The target is the reverse transcriptase Ty1/copia-type domain-containing protein from Pentapetalae, and the binder is a nanobody; residues are numbered sequentially along each chain as shown.

Target sequence: MIDCRPVDSPMDPNQKLTTEEGELFSDPERYRRLVGKLIYLTITRPDLSFAVGVVSQFMQAPCVGHWNAIIRILRYVKKAPGQGLLYEEKGSLQVSGYCDADWAGSPIDRRSTTGYCVFLGGNIISWKSKKQNVVARSTAEAEYRAMASLTCELIWVKQFLQELNFCDIQSMKMYCDNQAALHIASNPVFHERTKHIEIDCHFVREKLLSKEICTEFVGSNDQLADMLTKSLRGPRIEFICSKLGTYNLYAPA

Starting nanobody, the first running best: QVQLQESGGGLVQAGGSLRLSCAASGRTFDIEYVGWFRQAPGKEREFVAAIIFRINSIKYVDSVKGRFTISRDNSKNTVYLEMNSLKPEDTAVYYCGARAETPLSGNEYETDEYWGQGTQVTVSS

Backbone model:
Amino acid sequence: MIDCRPVDSPMDPNQKLTTEEGELFSDPERYRRLVGKLIYLTITRPDLSFAVGVVSQFMQAPCVGHWNAIIRILRYVKKAPGQGLLYEEKGSLQVSGYCDADWAGSPIDRRSTTGYCVFLGGNIISWKSKKQNVVARSTAEAEYRAMASLTCELIWVKQFLQELNFCDIQSMKMYCDNQAALHIASNPVFHERTKHIEIDCHFVREKLLSKEICTEFVGSNDQLADMLTKSLRGPRIEFICSKLGTYNLYAPA
Amino acid sequence: QVQLQESGGGLVQAGGSLRLSCAASGRTFDIEYVGWFRQAPGKEREFVAAIIFRINSIKYVDSVKGRFTISRDNSKNTVYLEMNSLKPEDTAVYYCGARAETPLSGNEYETDEYWGQGTQVTVSS
Repeated sequence: MIDCRPVDSPMDPNQKLTTEEGELFSDPERYRRLVGKLIYLTITRPDLSFAVGVVSQFMQAPCVGHWNAIIRILRYVKKAPGQGLLYEEKGSLQVSGYCDADWAGSPIDRRSTTGYCVFLGGNIISWKSKKQNVVARSTAEAEYRAMASLTCELIWVKQFLQELNFCDIQSMKMYCDNQAALHIASNPVFHERTKHIEIDCHFVREKLLSKEICTEFVGSNDQLADMLTKSLRGPRIEFICSKLGTYNLYAPA
Repeated sequence: QVQLQESGGGLVQAGGSLRLSCAASGRTFDIEYVGWFRQAPGKEREFVAAIIFRINSIKYVDSVKGRFTISRDNSKNTVYLEMNSLKPEDTAVYYCGARAETPLSGNEYETDEYWGQGTQVTVSS
């Protein structure tokens, strides 16, 4: 428990959790919030499905033993090459994400698809593909909606890590391959062209002004979110997955 | 889908208080966030406050910090804007807006925006 070292499996195969696993955990609402975040954060990881499912059974009256099982799941998630960084560094764990949009890319209805992926210490931990209901007026508008979605996920991940007291994240980086969207995000004045995305514009801008999130341009060849917004051939998917460090972790549905 | 209805607007004297309500109906589990916006005559619509449901994060524009409070009541699917120490410059039509995500399959989602019709707030001197 006091050791933040990663483990090689999300749950001890020799342990069967029951309803009575030591004293009642002192903060059952915190237990429930973390289980909810684990379900959401790790839903795309089949290797975590069993363990998260097990700890979900004890949300009504969790014990300290059930809490320790959650901590083990998190230690397993940290097993990638960055695991020593969490153990030895204060506030140095990097959280970053890529967002992308494929403006009017749907052949059926011309709606845009947006996507993002989030990394913790170089490991992908979350990703999403979203089909926008509103037909975006431009590529920059579609990309800005993707930025808003990624911003929400980055904040969620930061809150999750802070609740665990494992590290202190000061700033997170958001990569985008649309210069016009990046310019709109950094400009202090809303333009009339952004009225249709006004909620998204204001949300993203507040996080940039507070420096909780910083944007950076990424070239198309290094846009890792491409696999979430459009059909790619297998070699391109394999190339993107090789950039993630593990080719068997994540493939678009 | 999601439907939003504002209420609680009206005429109030400067220094007074109002509580606006934004009642949501329909597929309310899909709501990511709810925001309050206002538009004064001859001006562009401006952001006032928002609550992001998933992360329970609240944001205010600087001009209302300390005077306005956004909150929600999950049992009634309602978001409130408590407006205190009202000033004539707070006079506007107040709108609530929401963004929702509907799951399609796996990690595929559809996003929609919803707006109420607005409620008039008038602050007299």

Every structure and every change in binding described here comes from a computational model that scores predicted interfaces, not from a measurement, so whether any of these designs really binds is unknown.

The first variant carries E113→R, near the end of the binder's CDR3. It is predicted to destabilize the complex, and the starting design remains the running best. In that design, the binder's E113 forms a salt bridge with the target's R145, although it also sits near the like-charged D200. The replacement reverses the charge, and the model finds no reliable placement for the new arginine. The likely reason is that a positive side chain cannot pair with R145 and would tend to repel it.

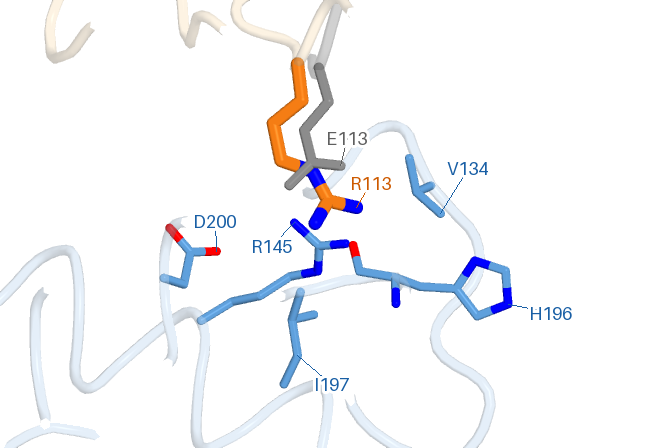
E113→R in the binder, with the old side chain gray, the new one orange, and target residues including R145 and D200 blue. Throughout, dashed lines are the polar contacts of just the one model drawn; a bond that most other predictions lack is treated as absent in the text.

The next variant combines Y33→F in CDR1 with R99→L at the start of CDR3. It underperforms the running best in silico, so neither replacement is kept. Both original side chains reach the target's D200: Y33 by a hydrogen bond, along with packing against I199, and R99 by a salt bridge, despite lying near the positive K130 and R145. Neither new side chain is placed with confidence. Phenylalanine and leucine both lack the polar groups that served D200, which may explain the loss, but the pair does not show how much each replacement contributes.

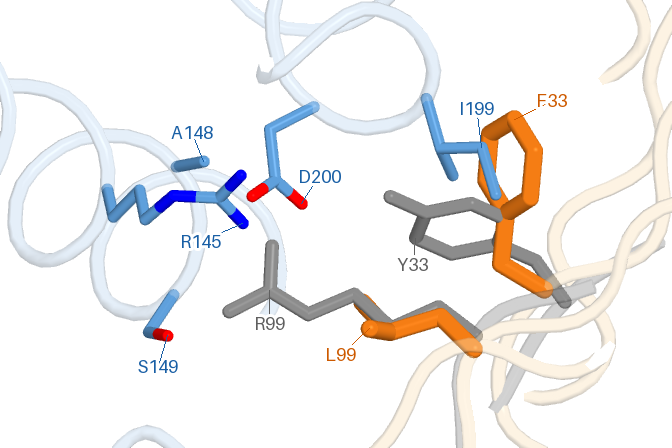
Y33→F/R99→L in the binder, near the target's R145, I199 and D200.

R54→S changes a residue in the binder's CDR2, and it is predicted to diminish binding. The running best stays as it was. There, R54 forms a salt bridge with the target's E153 and packs against Y40 and W156. The shorter serine has no dependable position in the model. Having no charge, it cannot replace the salt bridge, and it is probably too small to keep the packing.

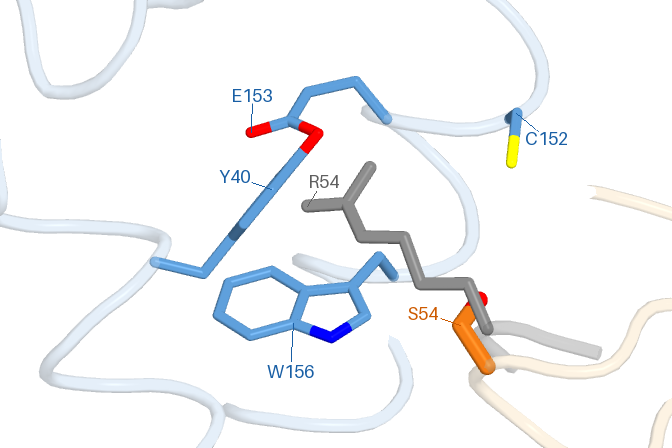
R54→S in the binder, beside the target's Y40, E153 and W156.

One position along in CDR2, I55→Q is also predicted to destabilize the complex, and it is not carried forward. The isoleucine it replaces packs against the target's I155, W156 and Q159, while its backbone hydrogen-bonds to Q159. The model gives glutamine no settled pose. A plausible reading is that a polar amide is a poor substitute for a greasy side chain against I155 and W156.

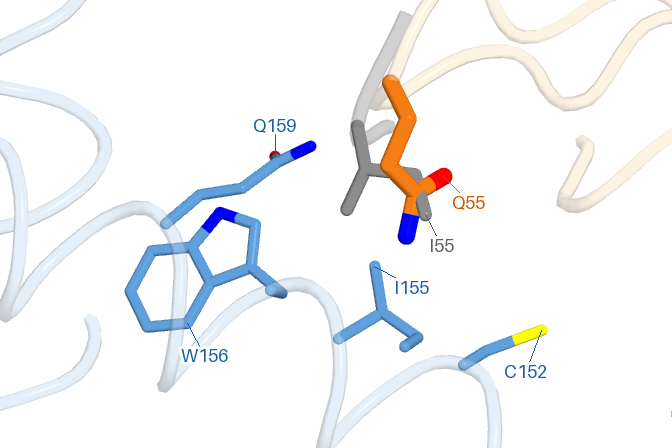
I55→Q in the binder, facing the target's I155, W156 and Q159.

Position 54 is tested again with R54→Y, which offers a large aromatic side chain where serine offered a small one. This variant, too, underperforms in silico, and R54 stays in the running best. Tyrosine could in principle stack against the target's W156 or Y40, yet the model does not place it confidently. Like serine, it carries no positive charge for E153, which suggests that bulk alone does not make up for the missing salt bridge.

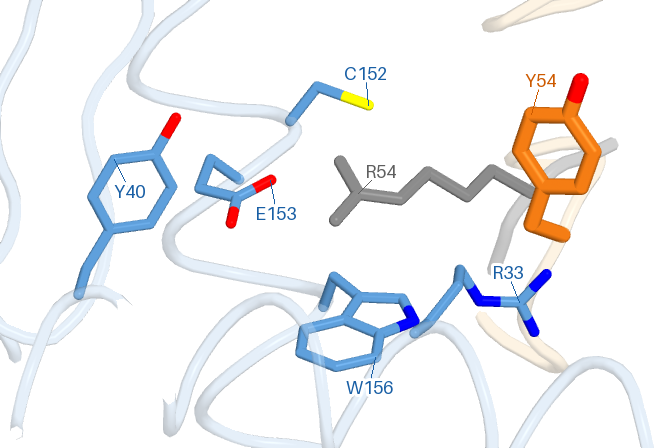
R54→Y in the binder, beside the target's Y40, E153 and W156.

In the middle of CDR3, N107→D is predicted to leave binding about unchanged, and the running best keeps its asparagine. N107 packs against the target's W127, its side chain hydrogen-bonds to that residue's backbone, and its own backbone pairs with S129. In the variant these contacts are gone, and D107 comes only loosely near the target's R111. The whole pose also shifts: the binder's D112 gains a salt bridge with R145 and Y33 gains packing on C152 and F203, while the binder's E101 loses its salt bridge with K128. Gains and losses may roughly cancel.

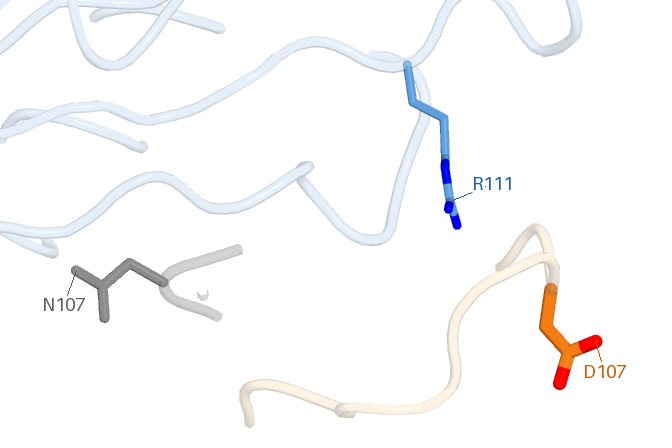
N107→D in the binder, near the target's R111.

I55→T returns to the CDR2 position where glutamine was tried. Binding is again predicted to be about the same as in the running best, which does not change. Threonine keeps the packing on the target's W156 and Q159 and the backbone hydrogen bond to Q159, but loses the contact with I155. Elsewhere, Y33 gains contacts with C152 and F203, whereas E101 again gives up its salt bridge with K128. Threonine is smaller than isoleucine but still partly nonpolar, which may be why this surface tolerates it.

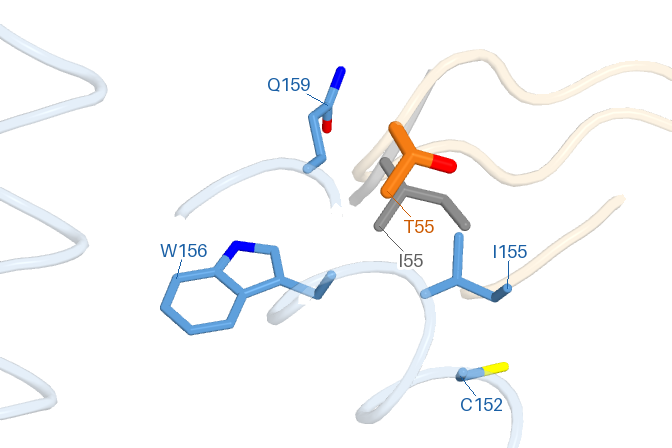
I55→T in the binder, facing the target's I155, W156 and Q159.

R99→P now changes position 99 alone. It is predicted to diminish binding, and the running best keeps R99. The arginine's salt bridge with the target's D200 has no counterpart in the variant, whose proline is not confidently placed. Proline is uncharged and cannot pair with D200, so the result fits the idea that the positive charge matters here. It also shows that changing position 99 can be costly without any change at Y33.

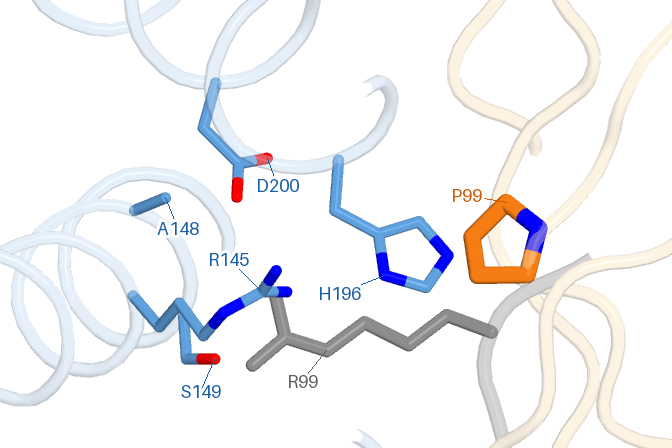
R99→P in the binder, near the target's R145 and D200.

E108→V, in the middle of CDR3, outperforms the running best in silico and becomes the new one. The glutamate does little before the change, coming only loosely near the target's S129. Valine instead packs against S49. At the same time, the binder's A50 gains packing on I199, and I55 gains packing on C152. A compact, nonpolar side chain probably suits this spot better than a charge with no partner.

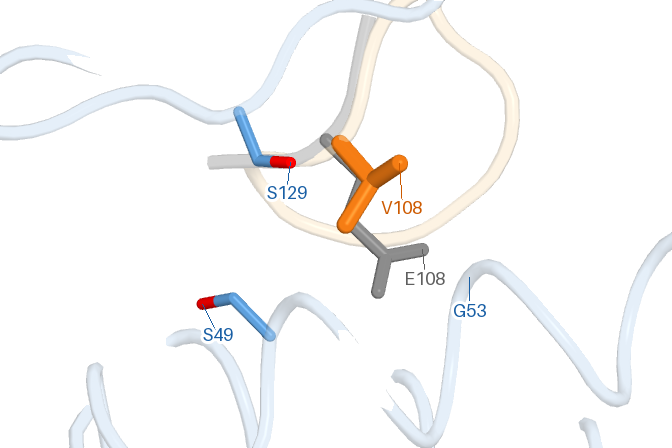
E108→V in the binder, near the target's S49, G53 and S129.

With V108 in place, R54→K is predicted to stabilize the complex further, and it is carried forward. Lysine keeps the positive charge, the salt bridge with the target's E153 and the packing on W156, and adds packing on C152. It remains near the like-charged K128, just as arginine was. Retaining the charge fits the trend at this position, where serine and tyrosine both fare worse, but the contacts differ too little to explain clearly why lysine should surpass arginine.

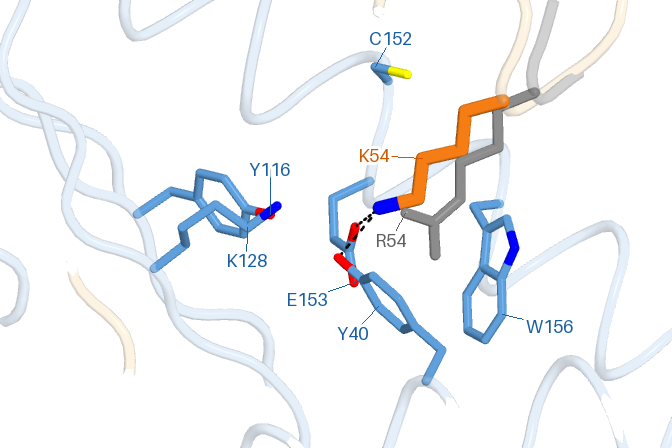
R54→K in the binder, beside the target's K128, C152, E153 and W156.

The next variant joins two CDR2 replacements, I52→F and K59→H. Together they are predicted to boost binding, and both enter the running best. I52 packs on the target's F203; F52 touches both F203 and I199. K59 packs on E206 and forms a salt bridge with it; H59 exchanges that salt bridge for a hydrogen bond and adds packing on F203. Elsewhere, the binder's F47 gains a backbone hydrogen bond to E198, and S57 gains a hydrogen bond to K207. Added aromatic contact around F203 may help, but the two replacements are never separated, so neither can claim the gain.

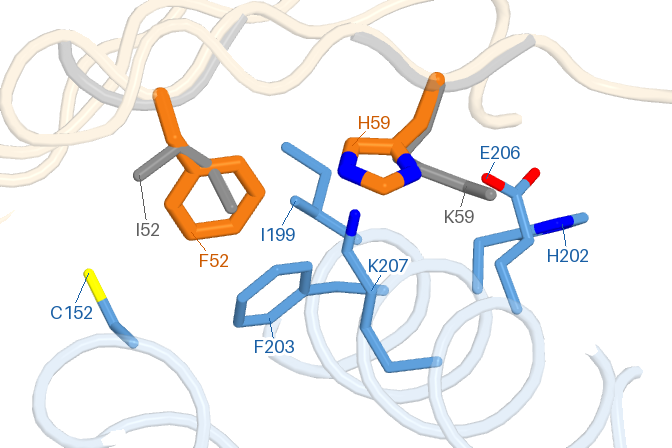
I52→F/K59→H in the binder, near the target's I199, F203 and E206.

S105→W places a large aromatic side chain in CDR3. It is predicted to destabilize the complex, and the running best retains serine. S105 packs on the target's I39, while W105 packs on G53 instead. The binder's E110 also loses its hydrogen bond to N133. The tryptophan may simply be too bulky to fit here without disturbing its surroundings.

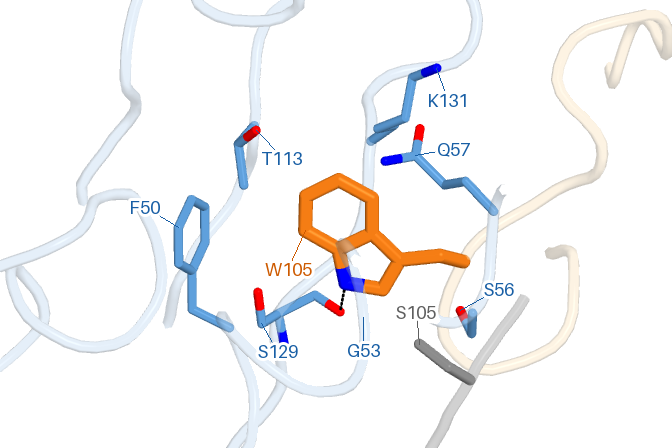
S105→W in the binder, near the target's G53 and S56.

N107→G revisits the CDR3 position where aspartate was tried, this time removing the side chain altogether. The prediction is about level with the running best, which stays unchanged. The contacts with the target's W127 disappear, and G107 lies only loosely near S129. Since glycine has no side chain to replace the asparagine's contacts, those contacts probably contribute little to the predicted binding.

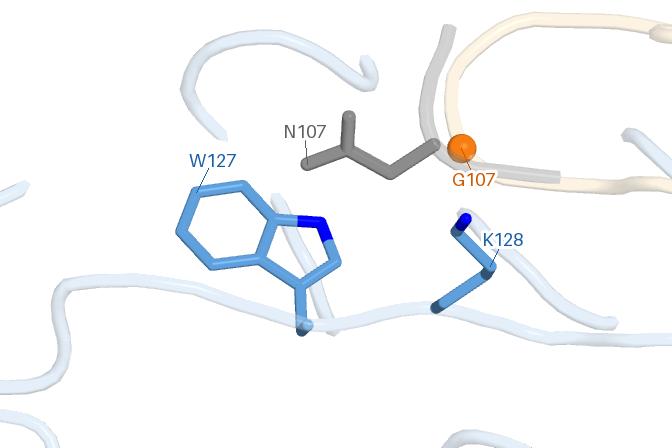
N107→G in the binder, near the target's W127 and K128.

T111→W, late in CDR3, brings no clear predicted change either, and it is not adopted. Tryptophan keeps the packing on the target's K130 and the backbone hydrogen bonds to K131 and N133, and it extends the packing to Q132 and R145. However, the binder's D112 loses its hydrogen bond to N133, and E113 loses its salt bridge with R145. The wider aromatic contact may be offset by these polar losses.

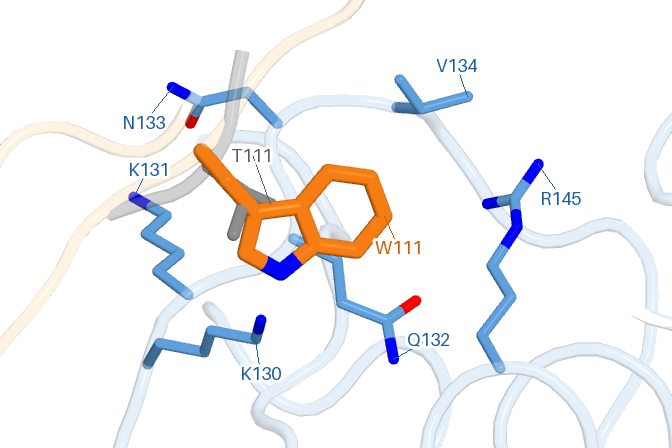
T111→W in the binder, near the target's K130, Q132, N133 and R145.

The overall best design is therefore the one carrying E108→V, R54→K and I52→F/K59→H, and it is predicted to bind far better than the start. Its modelled interface is only moderately confident.

Final nanobody: QVQLQESGGGLVQAGGSLRLSCAASGRTFDIEYVGWFRQAPGKEREFVAAIFFKINSIHYVDSVKGRFTISRDNSKNTVYLEMNSLKPEDTAVYYCGARAETPLSGNVYETDEYWGQGTQVTVSS

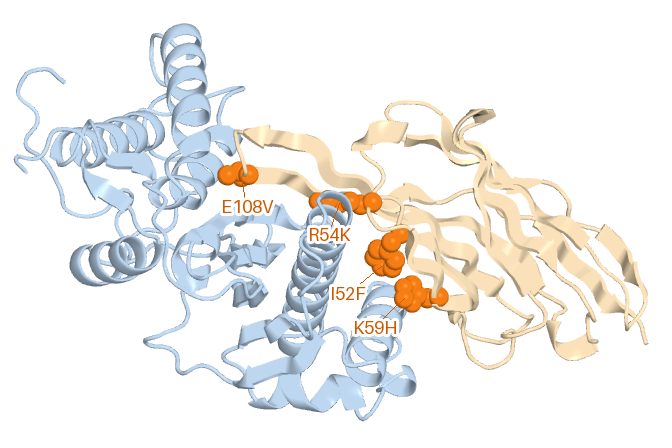
The whole final complex, with the target pale blue, the binder pale orange, and the side chains that differ from the start shown as orange spheres.

Taken together, the predictions favor a binder that matches the target's charges and covers its greasy patches. In CDR2, position 54 calls for a positive side chain facing E153 and W156: lysine does best, arginine serves, and uncharged serine and tyrosine do not. Position 55 favors a nonpolar side chain against I155 and W156; threonine is tolerated, glutamine is not. Phenylalanine at 52 and histidine at 59 work as a pair around F203 and E206, with their separate shares unknown.

In CDR3, arginine at 99 appears valuable for pairing with D200, and a negative side chain at 113 suits R145 better than a positive one. Valine at 108 is preferred to an unpartnered glutamate, and serine at 105 to a bulky tryptophan. Positions 107 and 111 look more forgiving, since their replacements change little. Y33 also contacts the target, but its own importance remains unresolved because it is replaced only alongside R99. The main things to avoid are reversing a charge that is already paired, removing the positive charge that faces E153 or D200, and forcing bulk into position 105.